# Replacements in a nanobody against a Cro/Cl family transcriptional regulator

The target is a Cro/Cl family transcriptional regulator from Burkholderiales: MTPQEALLKAIGIVGSQTRLAREIGNGITQAHVHYWLTQAPVVPAEHCPTIEYIVKREVRCEQLNPRVNWWVLRA

The starting nanobody, numbered sequentially along its chain, is: QVQLQESGGGLVQAGGSLRLSCAASGTISSTDLMGWYRQAPGKEREFVATITYSGTGIYADSVKGRFTISRDNAKNTVYLQMNSLKPEDTAVYYCAVIRNSEDDRTYWGQGTQVTVSS

This is the structural model for those sequences.
């Protein structure tokens, strides 16, 4: 599963890019989510834990951004 | 604007199979998702499956391995093959198109009832 496919799953679970941005909060807009989907190589690491929480762990930080060593935080 | 028409719902016994269809009118772009959601009485609408334009299916954990989403781009139609149906799959099934463009809209069908009896 690519980071884009993982983000698409998160978008599907919440229903739209706008709803995902609203759930993330902290000034994140639909335009940010759209940029992550279309232009970014991975989802920004700082938002991955919040997205995982929003989707009740059906999408994982490891899938959204494989560039971060998430297992260190999982202990 | 996208209009969606579902078909294929009905009553089926547990362990059975059903195939849902959804025809879309209007323009579906290569970045849009087509998919299925469901809502049981007294519950929130939940994600079932979506499919990318290239044909990659994305599934909720609860249906993975039992349901298969597919699409026919020439007909602007998405299908949901539901196998090994359980009573807990009983719901109204909604077709959806999720715009993944700057115009972020989600379009919904009217829904089709699926009832799985024991």
């Amino acid at each position: 599963m690519t980071p884009q496919e993982a983000l698409l799953k998160a978008i599907g679970i919440v229903g739209s890019q706008t709803r995902l941005a609203r759930e993330i909060g902290n000034g994140i807009t639909q335009a940010h989510v759209h940029y992550w989907l279309t232009q970014a190589p991975v989802v920004p690491a700082e938002h991955c834990p919040t997205i995982e929480y929003i989707v009740k762990r059906e999408v994982r930080c490891e899938q959204l951004n494989p560039r971060v060593n998430w297992w260190v935080l999982r202990a | 604007q996208v209009q969606l028409q579902e078909s294929g719902g009905g009553l089926v016994q547990a362990g059975g199979s059903l195939r849902l269809s959804c025809a879309a009118s209007g323009t579906i772009s290569s970045t849009d998702l087509m998919g299925w959601y469901r809502q049981a009485p007294g519950k929130e609408r939940e994600f079932v499956a979506t499919i990318t334009y290239s044909g990659t299916g994305i599934y909720a954990d609860s249906v993975k391995g039992r349901f298969t989403i597919s699409r026919d781009n020439a007909k602007n139609t998405v299908y949901l093959q539901m196998n090994s149906l359980k009573p807990e799959d009983t719901a109204v099934y909604y077709c959806a198109v999720i715009r993944n463009s700057e115009d972020d809209r989600t379009y919904w069908g009217q829904g089709t009832q699926v009832t799985v009896s024991s």

Every structure and outcome here is a model's prediction, and none comes from an experiment.

## p.Leu33Gly

The binder's Leu33, in CDR1, rests against target Leu8. What consequence does p.Leu33Gly have for binding?

Predicted binding becomes stronger, and the replacement is kept. Gly33 makes no lasting target contact, while binder Ile58 gains packing against target Glu5. Removing the side chain may let CDR2 settle closer, though the contacts only partly explain the gain.

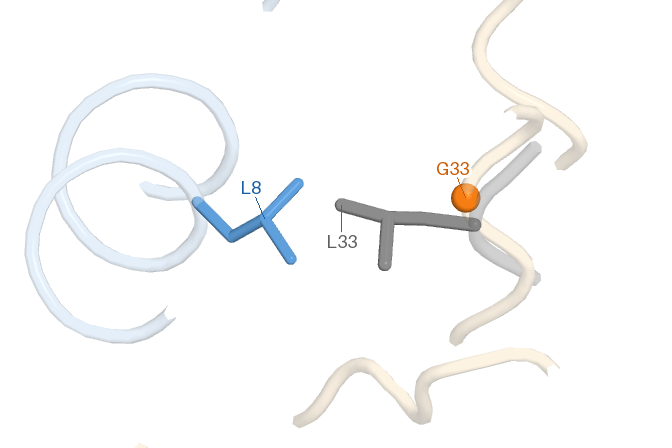
Replacement p.Leu33Gly near target Leu8, with the old side chain gray, the new orange and the target's residues blue. Dashes in these pictures mark polar contacts in a single prediction; the discussion ignores those that don't recur across predictions.

## p.Thr52Phe and p.Asn100Lys

In CDR2, Thr52 grazes target Leu8. In CDR3, Asn100 hydrogen-bonds to target Gln17 and, through its backbone, His34, and leans on Leu37. Were the binder to carry p.Thr52Phe and p.Asn100Lys, how would it fare?

Likely far worse than the best design so far, so the pair is dropped. The model cannot place this variant reliably. Ring bulk or the new charge could be responsible, but this step cannot separate them.

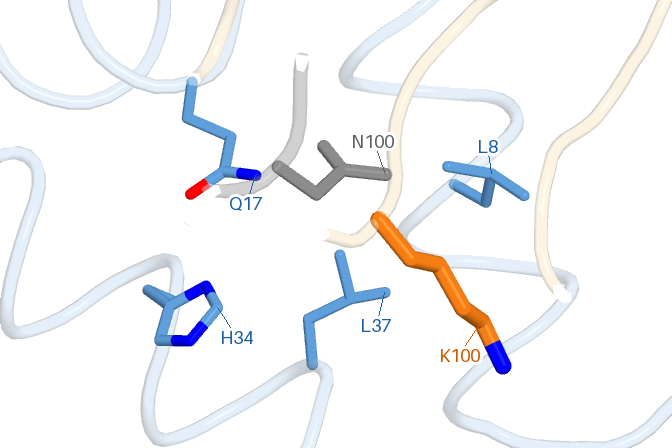
Replacement p.Asn100Lys with target Leu8, Gln17, His34 and Leu37.

## p.Thr56Lys and p.Ile58Arg

In CDR2, Thr56 brushes target Glu5, and Ile58 lies against target Glu5, Leu8 and Lys9. Do p.Thr56Lys and p.Ile58Arg leave the target bound more firmly?

No, far less firmly in the prediction, and neither is kept. No trustworthy bound arrangement emerges. Although target Glu5 is acidic, added positive charges may sit badly beside its neighbours Leu8 and Lys9.

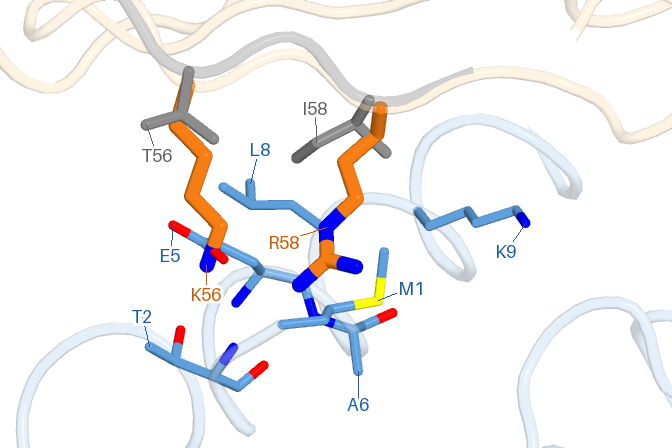
Replacements p.Ile58Arg and p.Thr56Lys, laid onto the earlier design's pose, near target Glu5, Leu8 and Lys9.

## p.Asn100Leu

The binder's Asn100 sits among target Gln17, His34 and Leu37. Does p.Asn100Leu give better affinity than the best design so far has?

Yes, better predicted affinity, and it is carried forward with Gly33. Leu100 keeps the backbone hydrogen bond to target His34 and packs against Leu8, Gln17 and Leu37, while binder Asp104 gains a hydrogen bond to target Gln17. A hydrophobic side chain probably suits this leucine-lined patch better than an amide does.

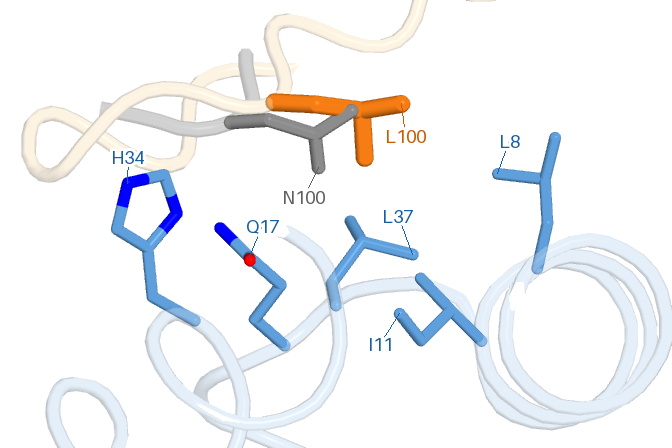
Replacement p.Asn100Leu among target Leu8, Ile11, Gln17, His34 and Leu37.

## p.Ser101Pro

The backbone of Ser101, in CDR3, hydrogen-bonds to target Gln17 and Gln30. What does p.Ser101Pro do to binding?

Modelled binding becomes much weaker, so serine stays. Pro101 keeps the bond to target Gln30 and touches His34, but loses Gln17, as does binder Asp104. New contacts from binder Thr50 and Thr106 do not compensate. Proline lacks a backbone NH and restricts the chain, which probably distorts the loop.

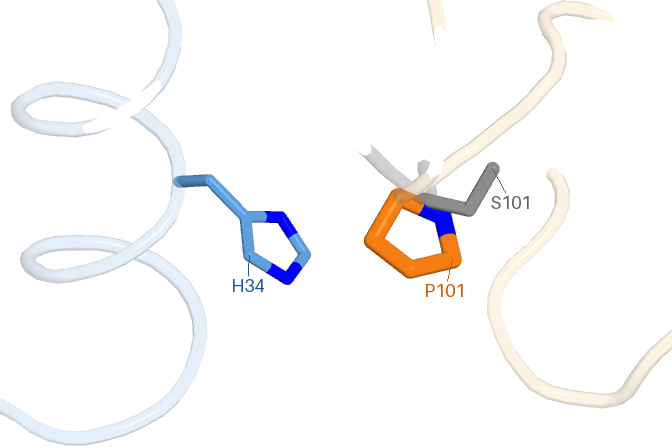
Replacement p.Ser101Pro beside target His34.

## p.Tyr59Phe

Tyr59, in CDR2, makes a backbone hydrogen bond to target Lys9. How would the binder fare with p.Tyr59Phe?

Likely on par with the best design so far, which keeps its tyrosine. Phe59 makes the same backbone bond, suggesting that the hydroxyl contributes little.

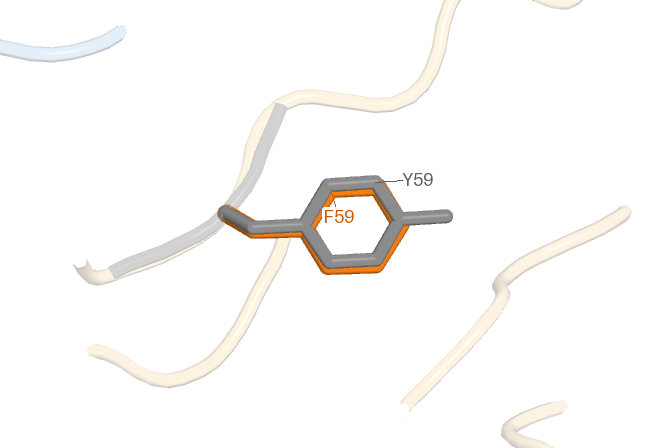
Replacement p.Tyr59Phe, with no target residue close enough to draw.

## p.Ser101Trp

Binder Ser101 reaches target Gln17 and Gln30 through its backbone. Is the target held more firmly after p.Ser101Trp?

No, less firmly according to the model, and the replacement is set aside. Trp101 loses those bonds and only skims target His34, although binder Leu100 picks up a backbone bond to target Gln17 and binder Thr50 meets target Leu8. The large ring may shift the loop without finding useful packing.

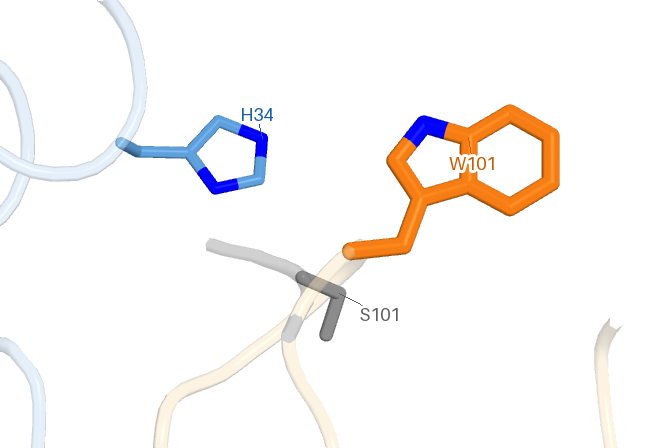
Replacement p.Ser101Trp beside target His34.

## p.Asp104Leu

Asp104, in CDR3, hydrogen-bonds to the backbones and side chains of target Gln17 and Thr18, and packs against Gln17 and Gln30. Does p.Asp104Leu improve affinity?

No, predicted affinity is far poorer, and aspartate remains. The model finds no dependable way to seat this binder. Leucine's side chain cannot accept hydrogen bonds, so the replacement probably removes a polar anchor.

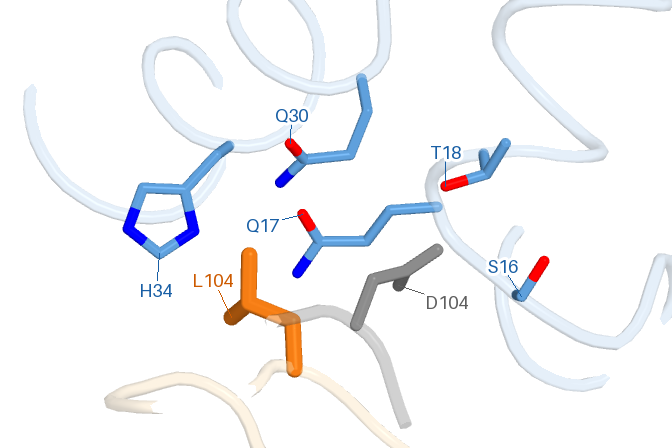
Replacement p.Asp104Leu with target Ser16, Gln17, Thr18, Gln30 and His34.

## p.Ile58Tyr

Binder Ile58 covers Glu5, Leu8 and Lys9 on a target helix. What consequence does p.Ile58Tyr have?

Computed binding becomes much weaker, and tyrosine is discarded. The complex is too uncertain for contacts to explain why. One possibility is that the ring pushes its polar hydroxyl somewhere lacking room or a partner.

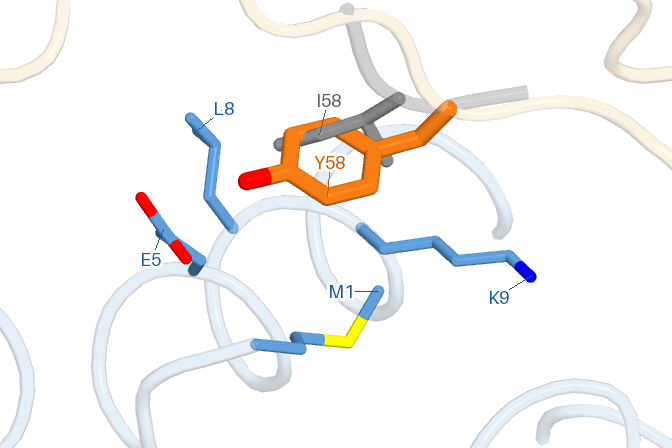
Replacement p.Ile58Tyr with target Met1, Glu5, Leu8 and Lys9.

## p.Glu102Tyr

Glu102, in CDR3, rests on target His34. Were the binder to carry p.Glu102Tyr, how would it compare?

Likely level with the best design so far, which stands unchanged. Tyr102 touches target Ala31 as well as His34, but this extra packing seems to count for little, perhaps because it lies at the interface's edge.

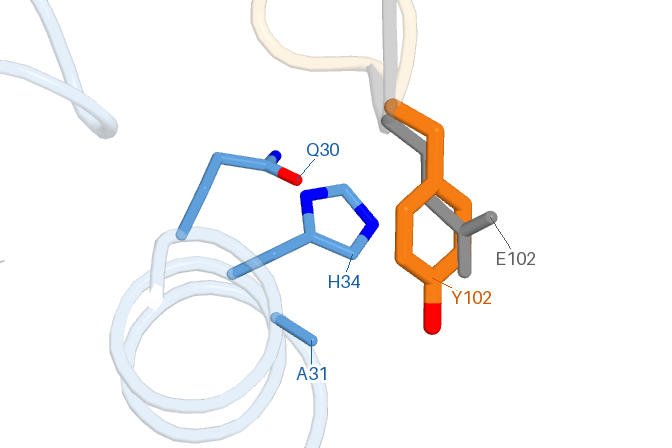
Replacement p.Glu102Tyr near target Gln30, Ala31 and His34.

## p.Tyr59Val

Binder Tyr59 holds target Lys9 by a backbone hydrogen bond. Does p.Tyr59Val leave the target more firmly bound?

No, less firmly in the model, so tyrosine stays. Val59 loses the bond and hardly reaches target Lys9. Since phenylalanine preserves it, an aromatic ring here may help position the binder's backbone.

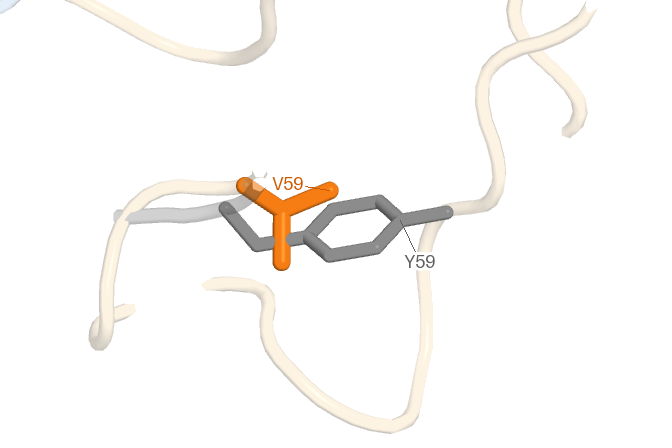
Replacement p.Tyr59Val, with no target residue near enough to show.

## p.Ile58Glu

The binder's Ile58 presses against target Glu5, Leu8 and Lys9. Does p.Ile58Glu give better affinity?

No, much poorer affinity is predicted, and it is not adopted. The binder's placement becomes unreliable. A carboxylate probably suits neither hydrophobic Leu8 nor acidic Glu5 on the target, even with Lys9 nearby.

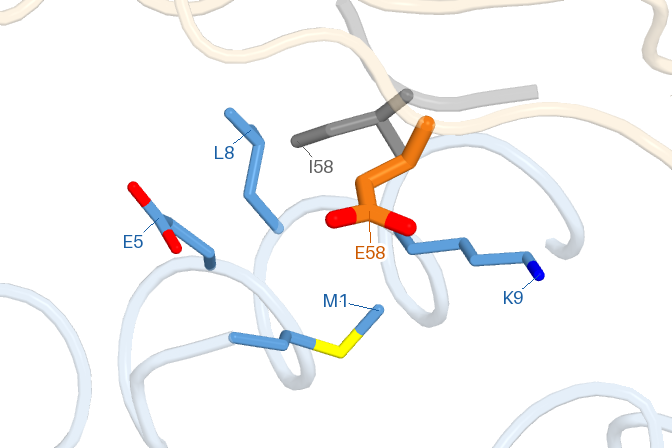
Replacement p.Ile58Glu with target Met1, Glu5, Leu8 and Lys9.

## p.Ser101Asn

Binder Ser101 has backbone bonds to target Gln17 and Gln30. What effect does p.Ser101Asn have on binding?

Essentially none; predicted binding is about unchanged, and serine is retained. Asn101 keeps the bond to target Gln17, though not to Gln30. A small polar residue seems able to preserve enough of the loop's shape.

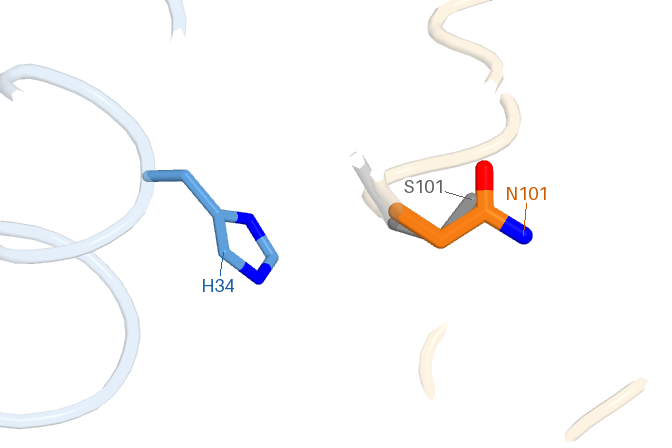
Replacement p.Ser101Asn beside target His34.

## p.Ile58Asp and p.Glu102Asn

Binder Ile58 contacts target Glu5, Leu8 and Lys9, while binder Glu102 contacts target His34. How would a design with p.Ile58Asp and p.Glu102Asn fare?

Likely far worse than the best design so far, and both are dropped. No convincing complex is modelled. Aspartate is the likelier cause, given the result with glutamate there, but this step does not isolate it.

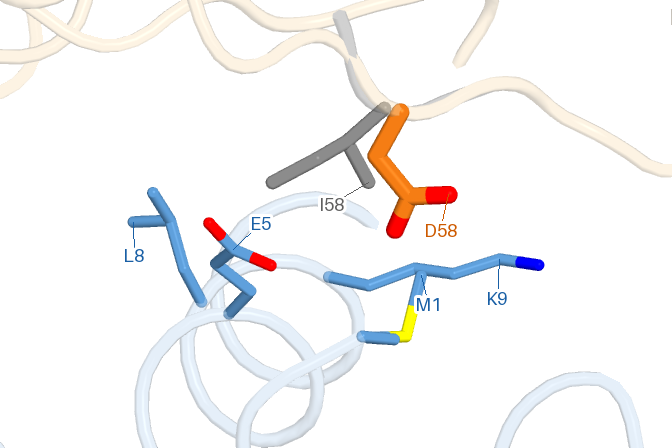
Replacement p.Ile58Asp, laid onto the earlier design's pose, with target Met1, Glu5, Leu8 and Lys9.

## p.Gly33Leu and p.Ile58Phe

Binder Gly33 has no stable target contact, and binder Ile58 lies on target Glu5, Leu8 and Lys9. Do p.Gly33Leu and p.Ile58Phe leave the target bound more firmly?

Yes, more firmly as predicted, and both join Leu100 in the best design so far. The restored Leu33 meets target Leu8, while Phe58 keeps isoleucine's contacts and extends to target Met1. Binder Thr106 gains a hydrogen bond to the backbone of target Gly15, and binder Asp61 loses its salt bridge to target Lys9. Broader hydrophobic cover plausibly explains the gain, but neither replacement can be credited alone.

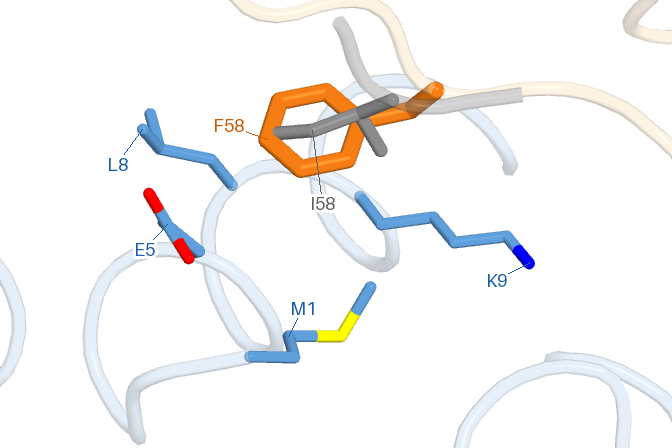
Replacement p.Ile58Phe with target Met1, Glu5, Leu8 and Lys9.

## p.Arg99Tyr and p.Glu102Thr

In CDR3, Arg99 grazes target Gln17, and Glu102 now only brushes target Gln30 and His34. Do p.Arg99Tyr and p.Glu102Thr give better affinity?

No, computed affinity is about equal, and neither is kept. Tyr99 still only grazes target Gln17, and Thr102 makes no persistent contact. Binder Ser101 loses its backbone bonds to target Gln17 and Gln30, perhaps offset by a new one from binder Leu100 to Gln17. Both replaced side chains appear peripheral.

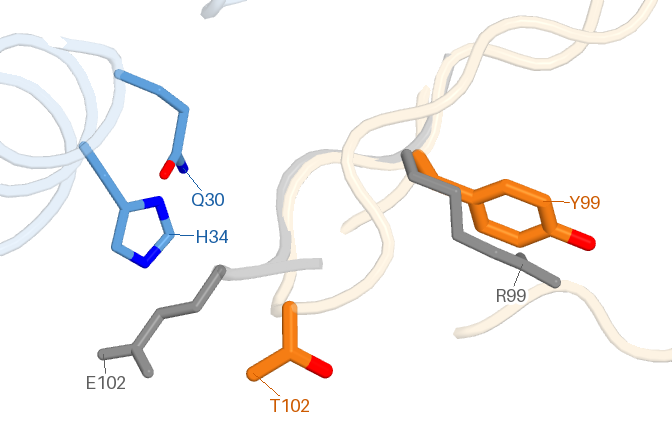
Replacements p.Glu102Thr and p.Arg99Tyr with target Gln30 and His34.

## p.Phe58Ile and p.Asp104Asn

Binder Phe58 spans target Met1, Glu5, Leu8 and Lys9, and binder Asp104 engages target Gln17, Thr18 and Gln30. What consequence do p.Phe58Ile and p.Asp104Asn have?

Predicted binding becomes weaker, so the pair is rejected. Ile58 reaches only target Leu8 and Lys9. Asn104 keeps a hydrogen bond to target Thr18 and packing against Gln30, but loses Gln17 and the Thr18 backbone. Binder Asp61 regains its salt bridge, while binder Ser101 loses its bond to target Gln30. Reduced packing and a thinner polar network may both contribute.

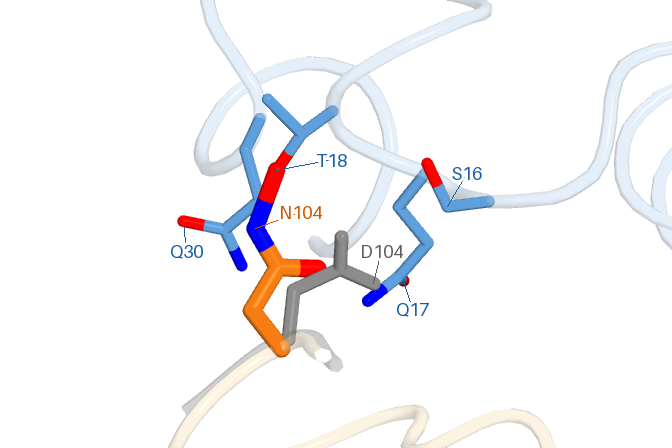
Replacement p.Asp104Asn with target Ser16, Gln17, Thr18 and Gln30.

## p.Glu102Val

Binder Glu102 lightly touches target Gln30 and His34. Were the binder to carry p.Glu102Val, how would it fare?

Likely on par with the best design so far, so glutamate stays. Val102 makes a backbone hydrogen bond to target Gln30 without evident benefit, again suggesting a tolerant position.

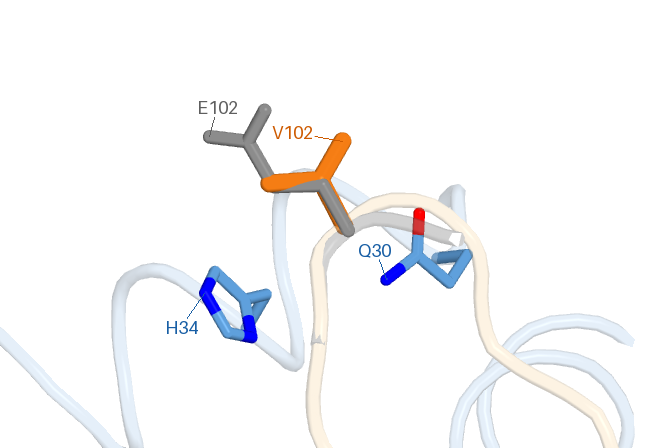
Replacement p.Glu102Val near target Gln30 and His34.

## The design with p.Ile58Phe and p.Asn100Leu

The best design overall carries p.Ile58Phe and p.Asn100Leu, with its original Leu33 restored. It has a confidently modelled interface and is predicted to bind far better than the start. Its sequence is: QVQLQESGGGLVQAGGSLRLSCAASGTISSTDLMGWYRQAPGKEREFVATITYSGTGFYADSVKGRFTISRDNAKNTVYLQMNSLKPEDTAVYYCAVIRLSEDDRTYWGQGTQVTVSS

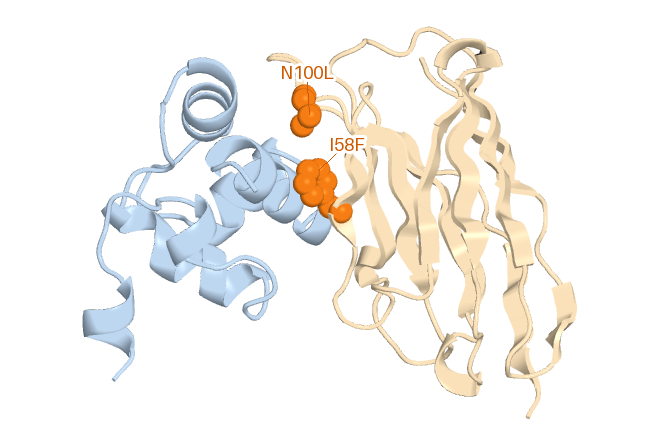
The whole final complex, with the target pale blue, the binder pale orange and the side chains that differ from the start as orange spheres.

## What does this target want from a binder?

The predictions favor hydrophobic cover of the target helix around Leu8. Binder position 58 does best with phenylalanine alongside Leu33; with isoleucine there, glycine at 33 is preferred. Every variant bearing a charge or tyrosine at 58 fares far worse, though some include another replacement. The binder's framework residues Tyr37 and Phe47, never varied, cover target Gly12, and an aromatic residue at binder position 59 is favored over valine.

In CDR3, the predictions favor leucine at 100, against target Gln17 and Leu37, and aspartate at 104, bonded to target Gln17 and Thr18. Leucine at 104 is best avoided, and asparagine there appears only in a poorer pair. Position 101 suits a small polar residue such as serine or asparagine, with tryptophan and especially proline disfavored. Position 102, and on thinner evidence 99, tolerates change but offers no predicted gain.